Refining a nanobody against a bacterial amidase, one mutant at a time

A helical glutamate sits at the heart of the site examined here, on a bacterial N-acetylmuramoyl-L-alanine amidase, with more acidic residues on one side and a hydrophobic patch on the other. All structures and binding effects described below were computed, and none was measured.

Target sequence: MNPKHTRHIKRIIIHCSASDFGDVKTIREWHKMRGFSDIGYHYVILNGFRKDGQYNASDDGLIEIGRPWWREGAHTKGHNADSIGICLIGNPKFIGQPEMWFTENQLESLKALVAALRIKFGIPLENIFGHNDFAPKICPGFKVEVVRREFFS

Starting nanobody: QVQLVESGGGLVQAGGSLRLSCAASGSTFGIVSMGWYRQAPGKQRELVAVISRLGITKYADSVEGRSTISSDNAKNTVYLQLSSLKPEDTAVYYCNANKRIVGTRYEFENYWGQGTQVTVSS

Predicted structure:
């Protein structure tokens, strides 16, 4: 068996960056400054602002790869071993509706990515979570349970 | 620039049903939610129902249990089904669309239809 394919992935956990801008390169740098060996997320979905105040439409909703899926992430304490971490660039200020914090392109990319990962790893709908399902945090700025059936099914 | 066209208003008897439609046209990319508000004479405009692009719905208490908002995203159209209509439901019903301003993260603008009259007779 190829060692790259031995992780038993059971769930997807959705995060936000708590920033108004960024991409995989930016988050990798931020995480390294915090003592991580690499970016903690497996995927990052851009909002078009790689740098603050500089919008590029071709980047809006772009999916970038952080850690490879066969490596354990560093995104949810106690739940990294069996999960995929997806980070949406955005800065939620409270738990509300996802459209308040994330662009239409980001949300369409999230839908497509989750659908693909569910097929790839056999992940049931009920195993799609937000960071705030496991910690007392605003992240990702909405309750995944509220949108789970209508958006991810 | 978004244009909203309501249809389906009219006169109905109490206990009846009505289906309102609102079609959005123009620059519809960036619309994050669409919904219905109503305004009775002498009253403030109030929310009736809203549906987000993700399908999240919210209803006013006064219509909960007897209304359904739905969308056909391919047609940029939302529908409001009202049943068990009461004379208190008499109002002008306005379609609303909330759209992100292109190139911004958190700036939105509202668009309004011209309204459609719903009159519920007793």
């Amino acid at each position: 068996m190829n060692p790259k394919h031995t992780r038993h992935i059971k769930r997807i956990i959705i995060h936000c960056s708590a920033s108004d801008f960024g991409d995989v390169k930016t988050i990798r740098e931020w995480h390294k400054m915090r003592g991580f060996s690499d970016i903690g997320y497996h995927y990052v979905i851009l909002n078009g602002f790689r740098k603050d105040g500089q919008y590029n439409a071709s980047d809006d909703g772009l999916i970038e790869i952080g850690r490879p899926w066969w490596r354990e992430g560093a995104h949810t304490k106690g739940h990294n071993a069996d999960s995929i971490g997806i980070c949406l660039i955005g800065n939620p200020k409270f738990i509300g509706q996802p459209e308040m914090w994330f662009t239409e392109n980001q949300l369409e990319s999230l839908k497509a990515l989750v659908a693909a990962l569910r097929i790839k790893f056999g992940i049931p709908l009920e195993n799609i979570f937000g960071h705030n399902d496991f910690a007392p945090k605003i992240c990702p700025g909405f309750k995944v349970e509220v949108v789970r059936r209508e958006f991810f099914s | 620039q978004v244009q909203l066209v309501e249809s389906g208003g009219g006169l109905v008897q109490a206990g009846g049903s009505l289906r309102l439609s609102c079609a959005a046209s123009g620059s519809t990319f960036g619309i994050v939610s669409m919904g219905w508000y109503r305004q009775a004479p002498g009253k403030q405009r109030e929310l009736v129902a809203v549906i987000s692009r993700l399908g999240i719905t919210k209803y006013a208490d006064s219509v909960e249990g007897r209304s359904t908002i739905s969308s056909d995203n391919a047609k940029n159209t939302v529908y409001l089904q009202l049943s068990s209509l009461k004379p208190e439901d008499t109002a002008v019903y306005y379609c609303n669309a909330n759209k992100r301003i292109v190139g911004t993260r958190y700036e939105f603008e509202n668009y309004w239809g011209q309204g459609t009259q719903v009159t519920v007779s007793s």

Numbering is sequential along each chain, without an antibody scheme. That glutamate, target E99, was initially surrounded by binder V32, S52, R53, L54 and R100, while CDR3 reached toward target D20. Each mutant was built on and compared with the current lead, at first the starting nanobody.

F29V/L54V/Y106V was strongly disfavored by the calculation, and no reliable pose emerged. Binder F29 had rested on target E104 and N105, L54 on the hydrophobic patch around L107, V147 and F151, and Y106 had hydrogen-bonded to D20. Short valines probably could not replace these contacts, though no single substitution can be blamed.

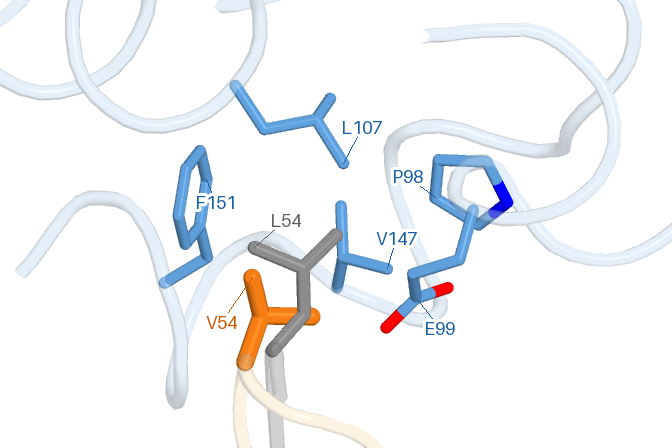
L54V, laid onto the earlier pose, near target P98, L107, V147 and F151, with the old side chain gray, the new one orange and target residues blue. In every panel, a dashed line is a polar contact in that particular model; only those that persist from model to model count as bonds in the text.

The calculation favored V32I/S33K/F108T, which became the current lead. The larger I32 kept valine's contacts with target E99 and E104 and added M100. K33 only grazed the target but brought positive charge near E99, while T108 gave up phenylalanine's faint contacts. This mutant alone could not show which substitution mattered.

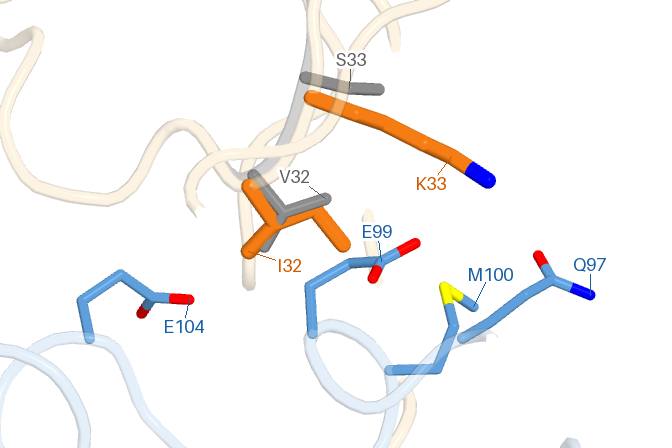
V32I and S33K beside target Q97, E99, M100 and E104.

Reverting one position, K33S, was heavily disfavored. Serine made no steady contact, and binder Y106 lost its packing on target K93. Lysine's light touch hardly explains so large an effect; its longer-range attraction to the acidic surface might.

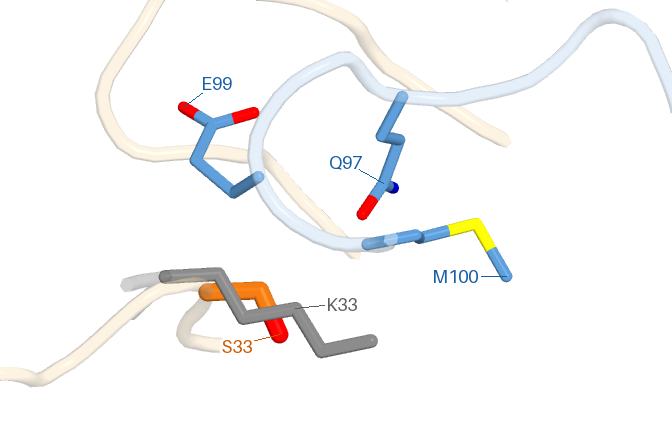
K33S near target Q97, E99 and M100.

With I32N/S52H/R100N, the prediction fell sharply and offered no dependable pose. Binder I32 and S52 had packed on target E99, while R100 had hydrogen-bonded to the backbone of E99 and F102 and formed a salt bridge with E104. Asparagine lacks arginine's reach and charge, and histidine may have crowded the space that serine occupied.

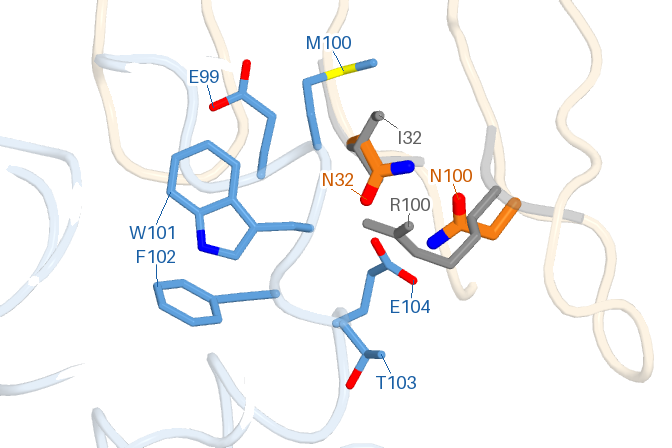
R100N and I32N, laid onto the earlier pose, around target E99, F102 and E104.

K33G was also strongly disfavored, and the complex could not be modelled with confidence. Glycine, like serine, removed the charge near target E99, which supported the electrostatic reading; it may also have loosened CDR1.

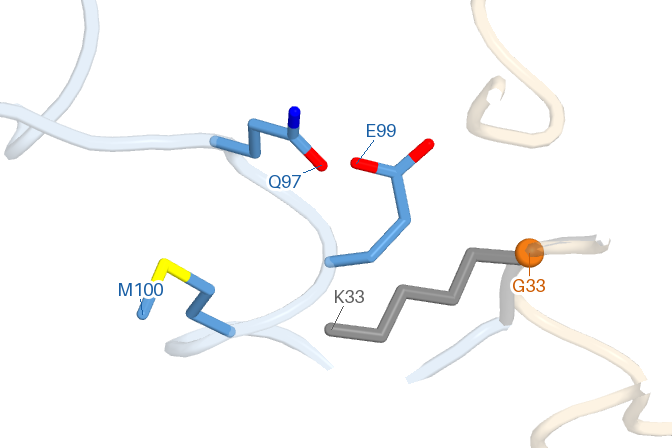
K33G near target Q97, E99 and M100.

The single substitution L54S fared far worse than the current lead and yielded no trustworthy pose. Leucine had nestled against target P98, L107, V147 and F151. A small polar serine would leave that surface uncovered, suggesting that binder L54 was a hydrophobic anchor.

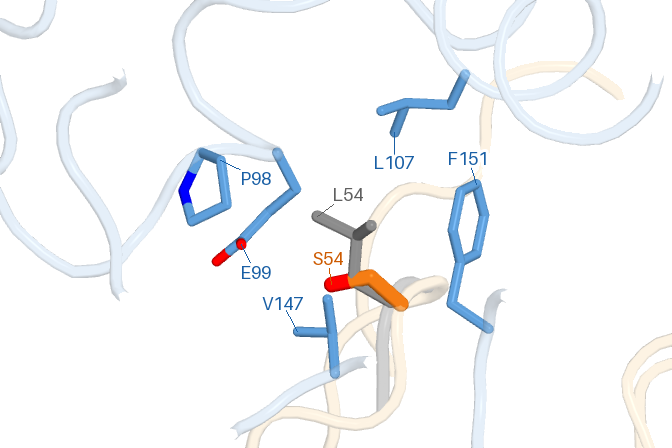
L54S, laid onto the earlier pose, facing target P98, L107, V147 and F151.

For L54G/I56F/R100I, the calculation was strongly unfavorable, again without a settled pose. Glycine removed the anchor, phenylalanine enlarged the side chain against target P98 and V147, and isoleucine could not supply the hydrogen bonds of binder R100. Their separate costs are unknown.

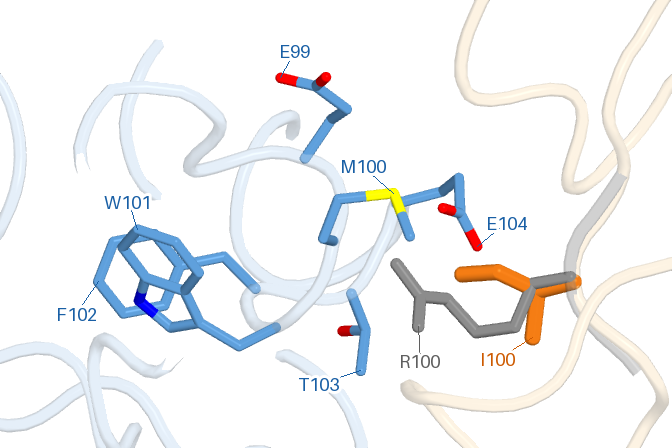
R100I, laid onto the earlier pose, beside target E99, F102 and E104.

F29R/I32V/T104V was disfavored by a wide margin. Binder R29 gained a hydrogen bond to target N105 and a salt bridge with E108, but binder R53 lost its own bridge to E108, so the arginines may have competed. V32 no longer reached target M100 or E104, and V104 lost threonine's slight contact with F49.

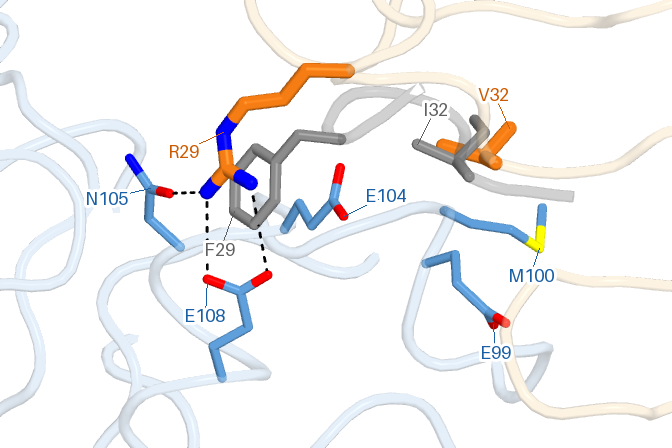
F29R and I32V near target E99, M100, E104, N105 and E108.

I56D/T57I/V102P was favored and took over as the current lead. Binder D56 kept contact with target P98, lost V147 and lay near the like-charged E99, while I57 and P102 made no steady contact. These local changes do not explain the gain. Elsewhere, however, binder L54 reached target F142 and framework residue N73 hydrogen-bonded to target E150, hinting at a better seating.

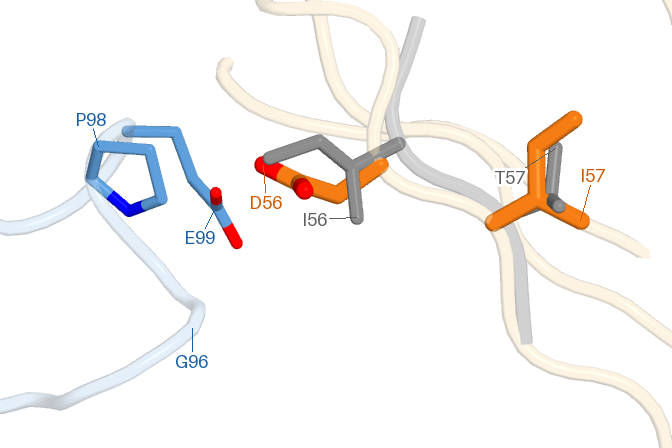
I56D and T57I near target G96, P98 and E99, with the old binder laid onto the new pose.

The reversion D56I was strongly disfavored by the calculation. Isoleucine regained target V147 and removed the charge repulsion, yet the contacts of binder L54 with F142 and of N73 with E150 disappeared. Aspartate therefore mattered, perhaps by letting its neighbors settle more closely.

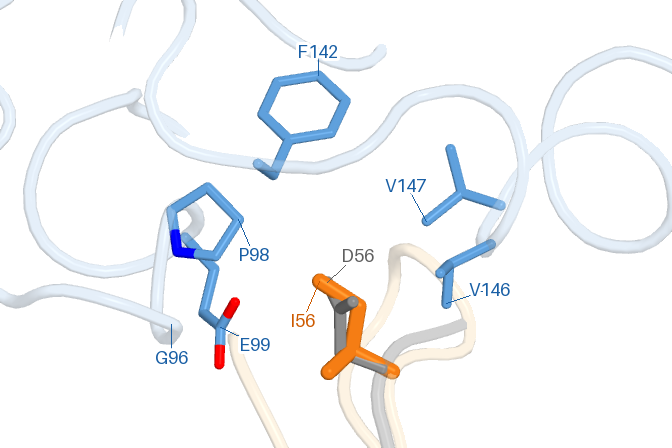
D56I near target P98, E99, F142 and V147, with the old binder laid onto the new pose.

K33S/D56I/R105P came out far behind, with no credible pose. It combined two reversions that had each been costly with the loss of binder R105, which had formed a salt bridge with target D20 and packed on F49. Proline's own effect could not be separated.

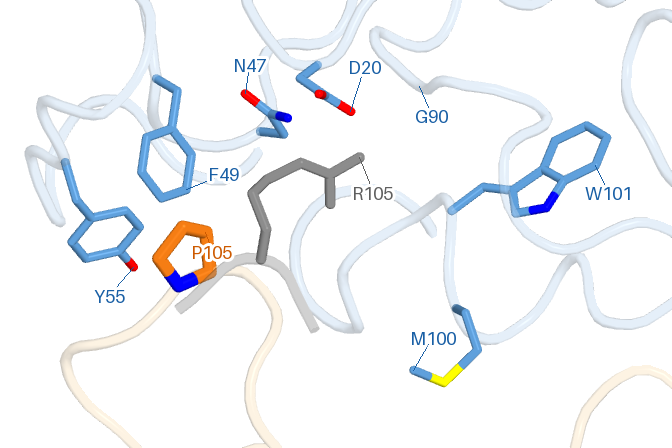
R105P, laid onto the earlier pose, near target D20 and F49.

The calculation was indifferent to F29Y, so the current lead stayed. Tyrosine kept the packing on target E104 and hydrogen-bonded to N105, but no longer packed on E108. Such bonds often gain little because they replace bonds to water.

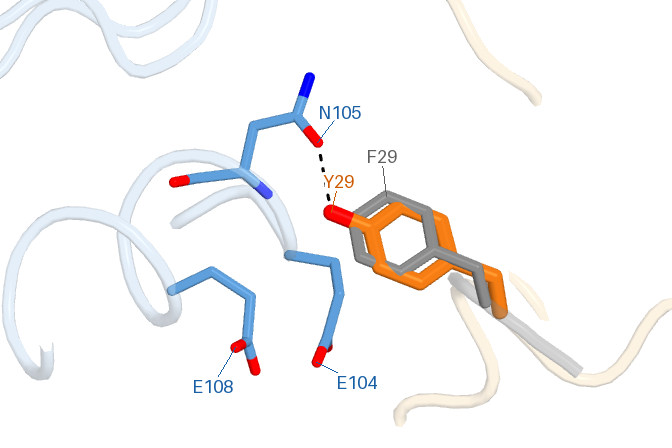
F29Y beside target E104, N105 and E108.

F29Y/R53H/D56L was disfavored. Histidine exchanged the salt bridge of binder R53 with target E104 for hydrogen bonds to E104 and the E99 backbone. L56 spread over target F142, V146 and V147, while binder L54 lost F151 and N73 lost E150. Since F29Y alone had been neutral, the other substitutions were the likelier causes.

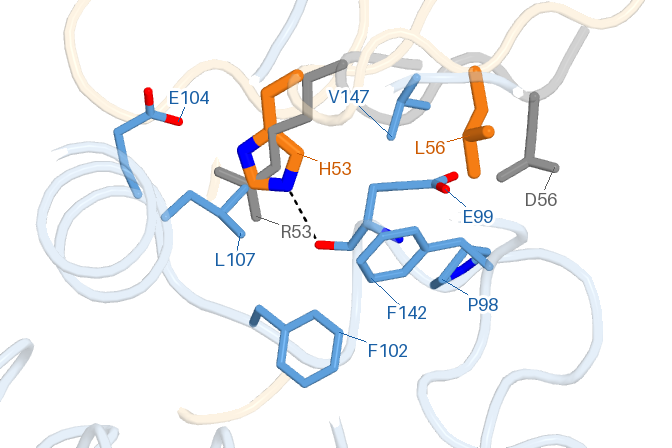
R53H and D56L near target P98, E99, E104, L107, F142 and V147.

S52Y/G103S/T108A was markedly disfavored, and the nanobody shifted on the target. Binder S52 had fitted against target E99, whereas tyrosine merely brushed Q97. S103 remained peripheral, A108 lost threonine's contact with target M100, and L54 slid off P98 and E99. The bulky ring may have forced the move.

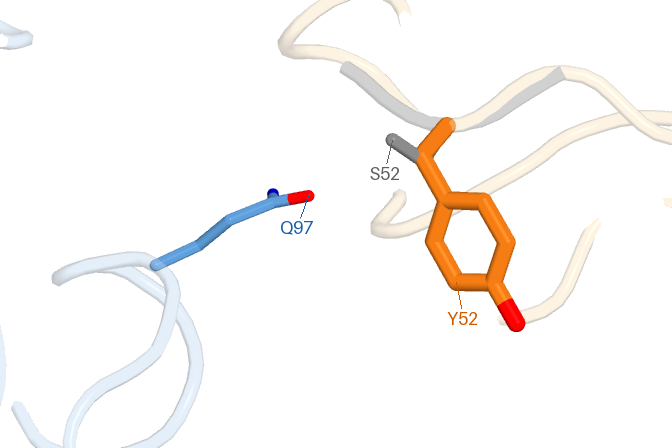
S52Y near target Q97, with the old binder laid onto the new pose.

The calculation strongly disfavored R53N/D56F/R105H. Binder N53 lost the salt bridge to target E104, and H105 lost the one to D20, although it hydrogen-bonded to that residue's backbone. F56 covered hydrophobic surface, but N73 lost its bond to target E150, as it had with isoleucine or leucine at position 56.

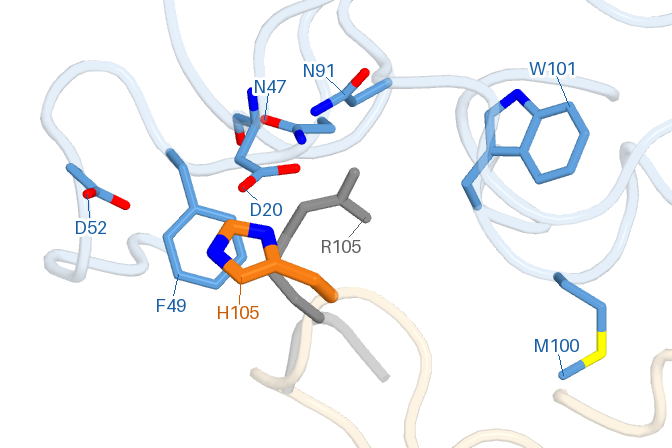
R105H near target D20, F49 and D52.

G55L was favored by the calculation and became the current lead. Glycine had scarcely reached target V146, whereas leucine packed against V147 and E150, and neighboring D56 released P98. The new side chain seemingly filled unused space at the edge of the hydrophobic patch while sparing the hydrogen bond from binder N73.

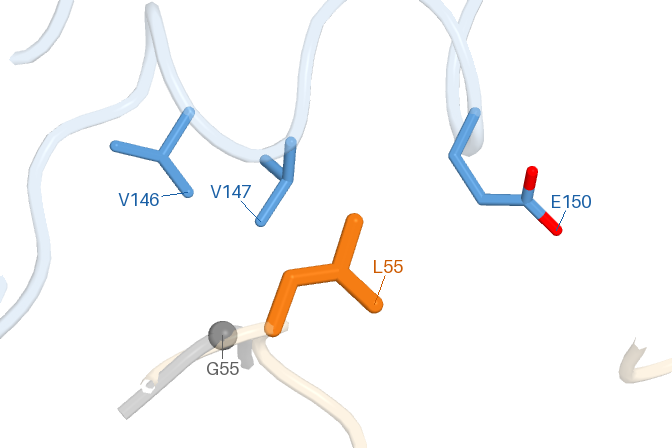
G55L beside target V146, V147 and E150.

Restoring valine through P102V made no appreciable difference, and proline was kept. Valine packed on target Y55, where proline had made no steady contact, but this peripheral addition apparently counted for little.

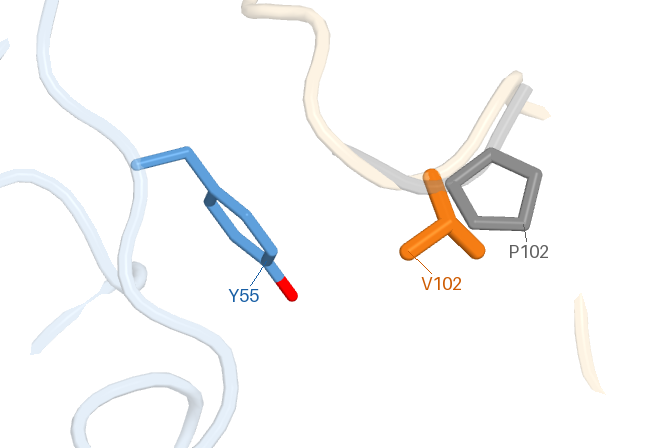
P102V near target Y55.

L54G/R100F/Y106L was heavily disfavored, leaving no convincing pose. Glycine stripped away the hydrophobic anchor. Phenylalanine could not reproduce the bonds from binder R100 to the target backbone, nor leucine the bond from Y106 to target D20. Any of these losses could have contributed.

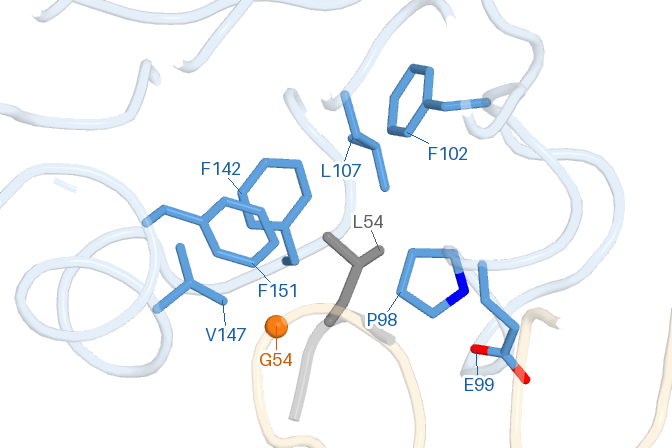
L54G, laid onto the earlier pose, facing target P98, L107, F142, V147 and F151.

The best design was thus the G55L mutant, carrying V32I/S33K/G55L/I56D/T57I/V102P/F108T relative to the start. The calculation favored it greatly over the starting nanobody and modelled its interface with confidence.

Final nanobody: QVQLVESGGGLVQAGGSLRLSCAASGSTFGIIKMGWYRQAPGKQRELVAVISRLLDIKYADSVEGRSTISSDNAKNTVYLQLSSLKPEDTAVYYCNANKRIPGTRYETENYWGQGTQVTVSS

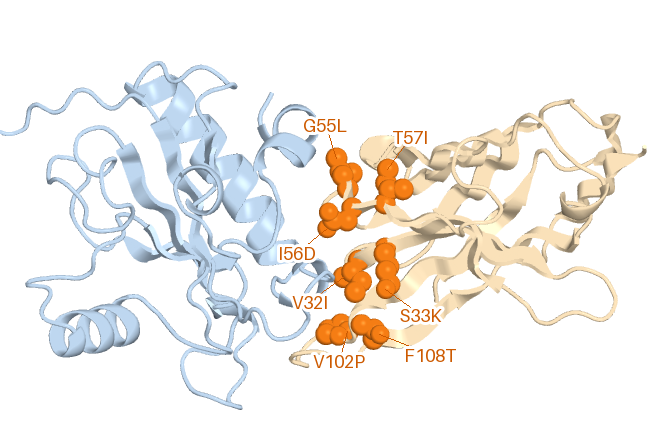
The final complex, with the target pale blue, the binder pale orange and side chains that differ from the start as orange spheres.

Against this target, the predictions favor positive charge facing the acidic residues and hydrophobic cover on the adjoining patch. Single substitutions support lysine at binder position 33, which formed a salt bridge with target E99 in the final model; leucine at 54, against P98, L107, F142 and F151; leucine at 55, against V147 and E150; and aspartate over isoleucine at 56.

The evidence is less direct for positions changed only in groups. There the predictions favor keeping binder R53 by target E104 and E108, R100 on the backbone of E99 and F102, R105 by D20 and D52, and Y106 bonded to D20, with isoleucine at 32 and a small residue at 52. Either phenylalanine or tyrosine served at 29. The changes to avoid are shrinking L54, removing those positive charges, and placing a large hydrophobic residue at 56, where added packing repeatedly came with the loss of the bond between binder N73 and target E150.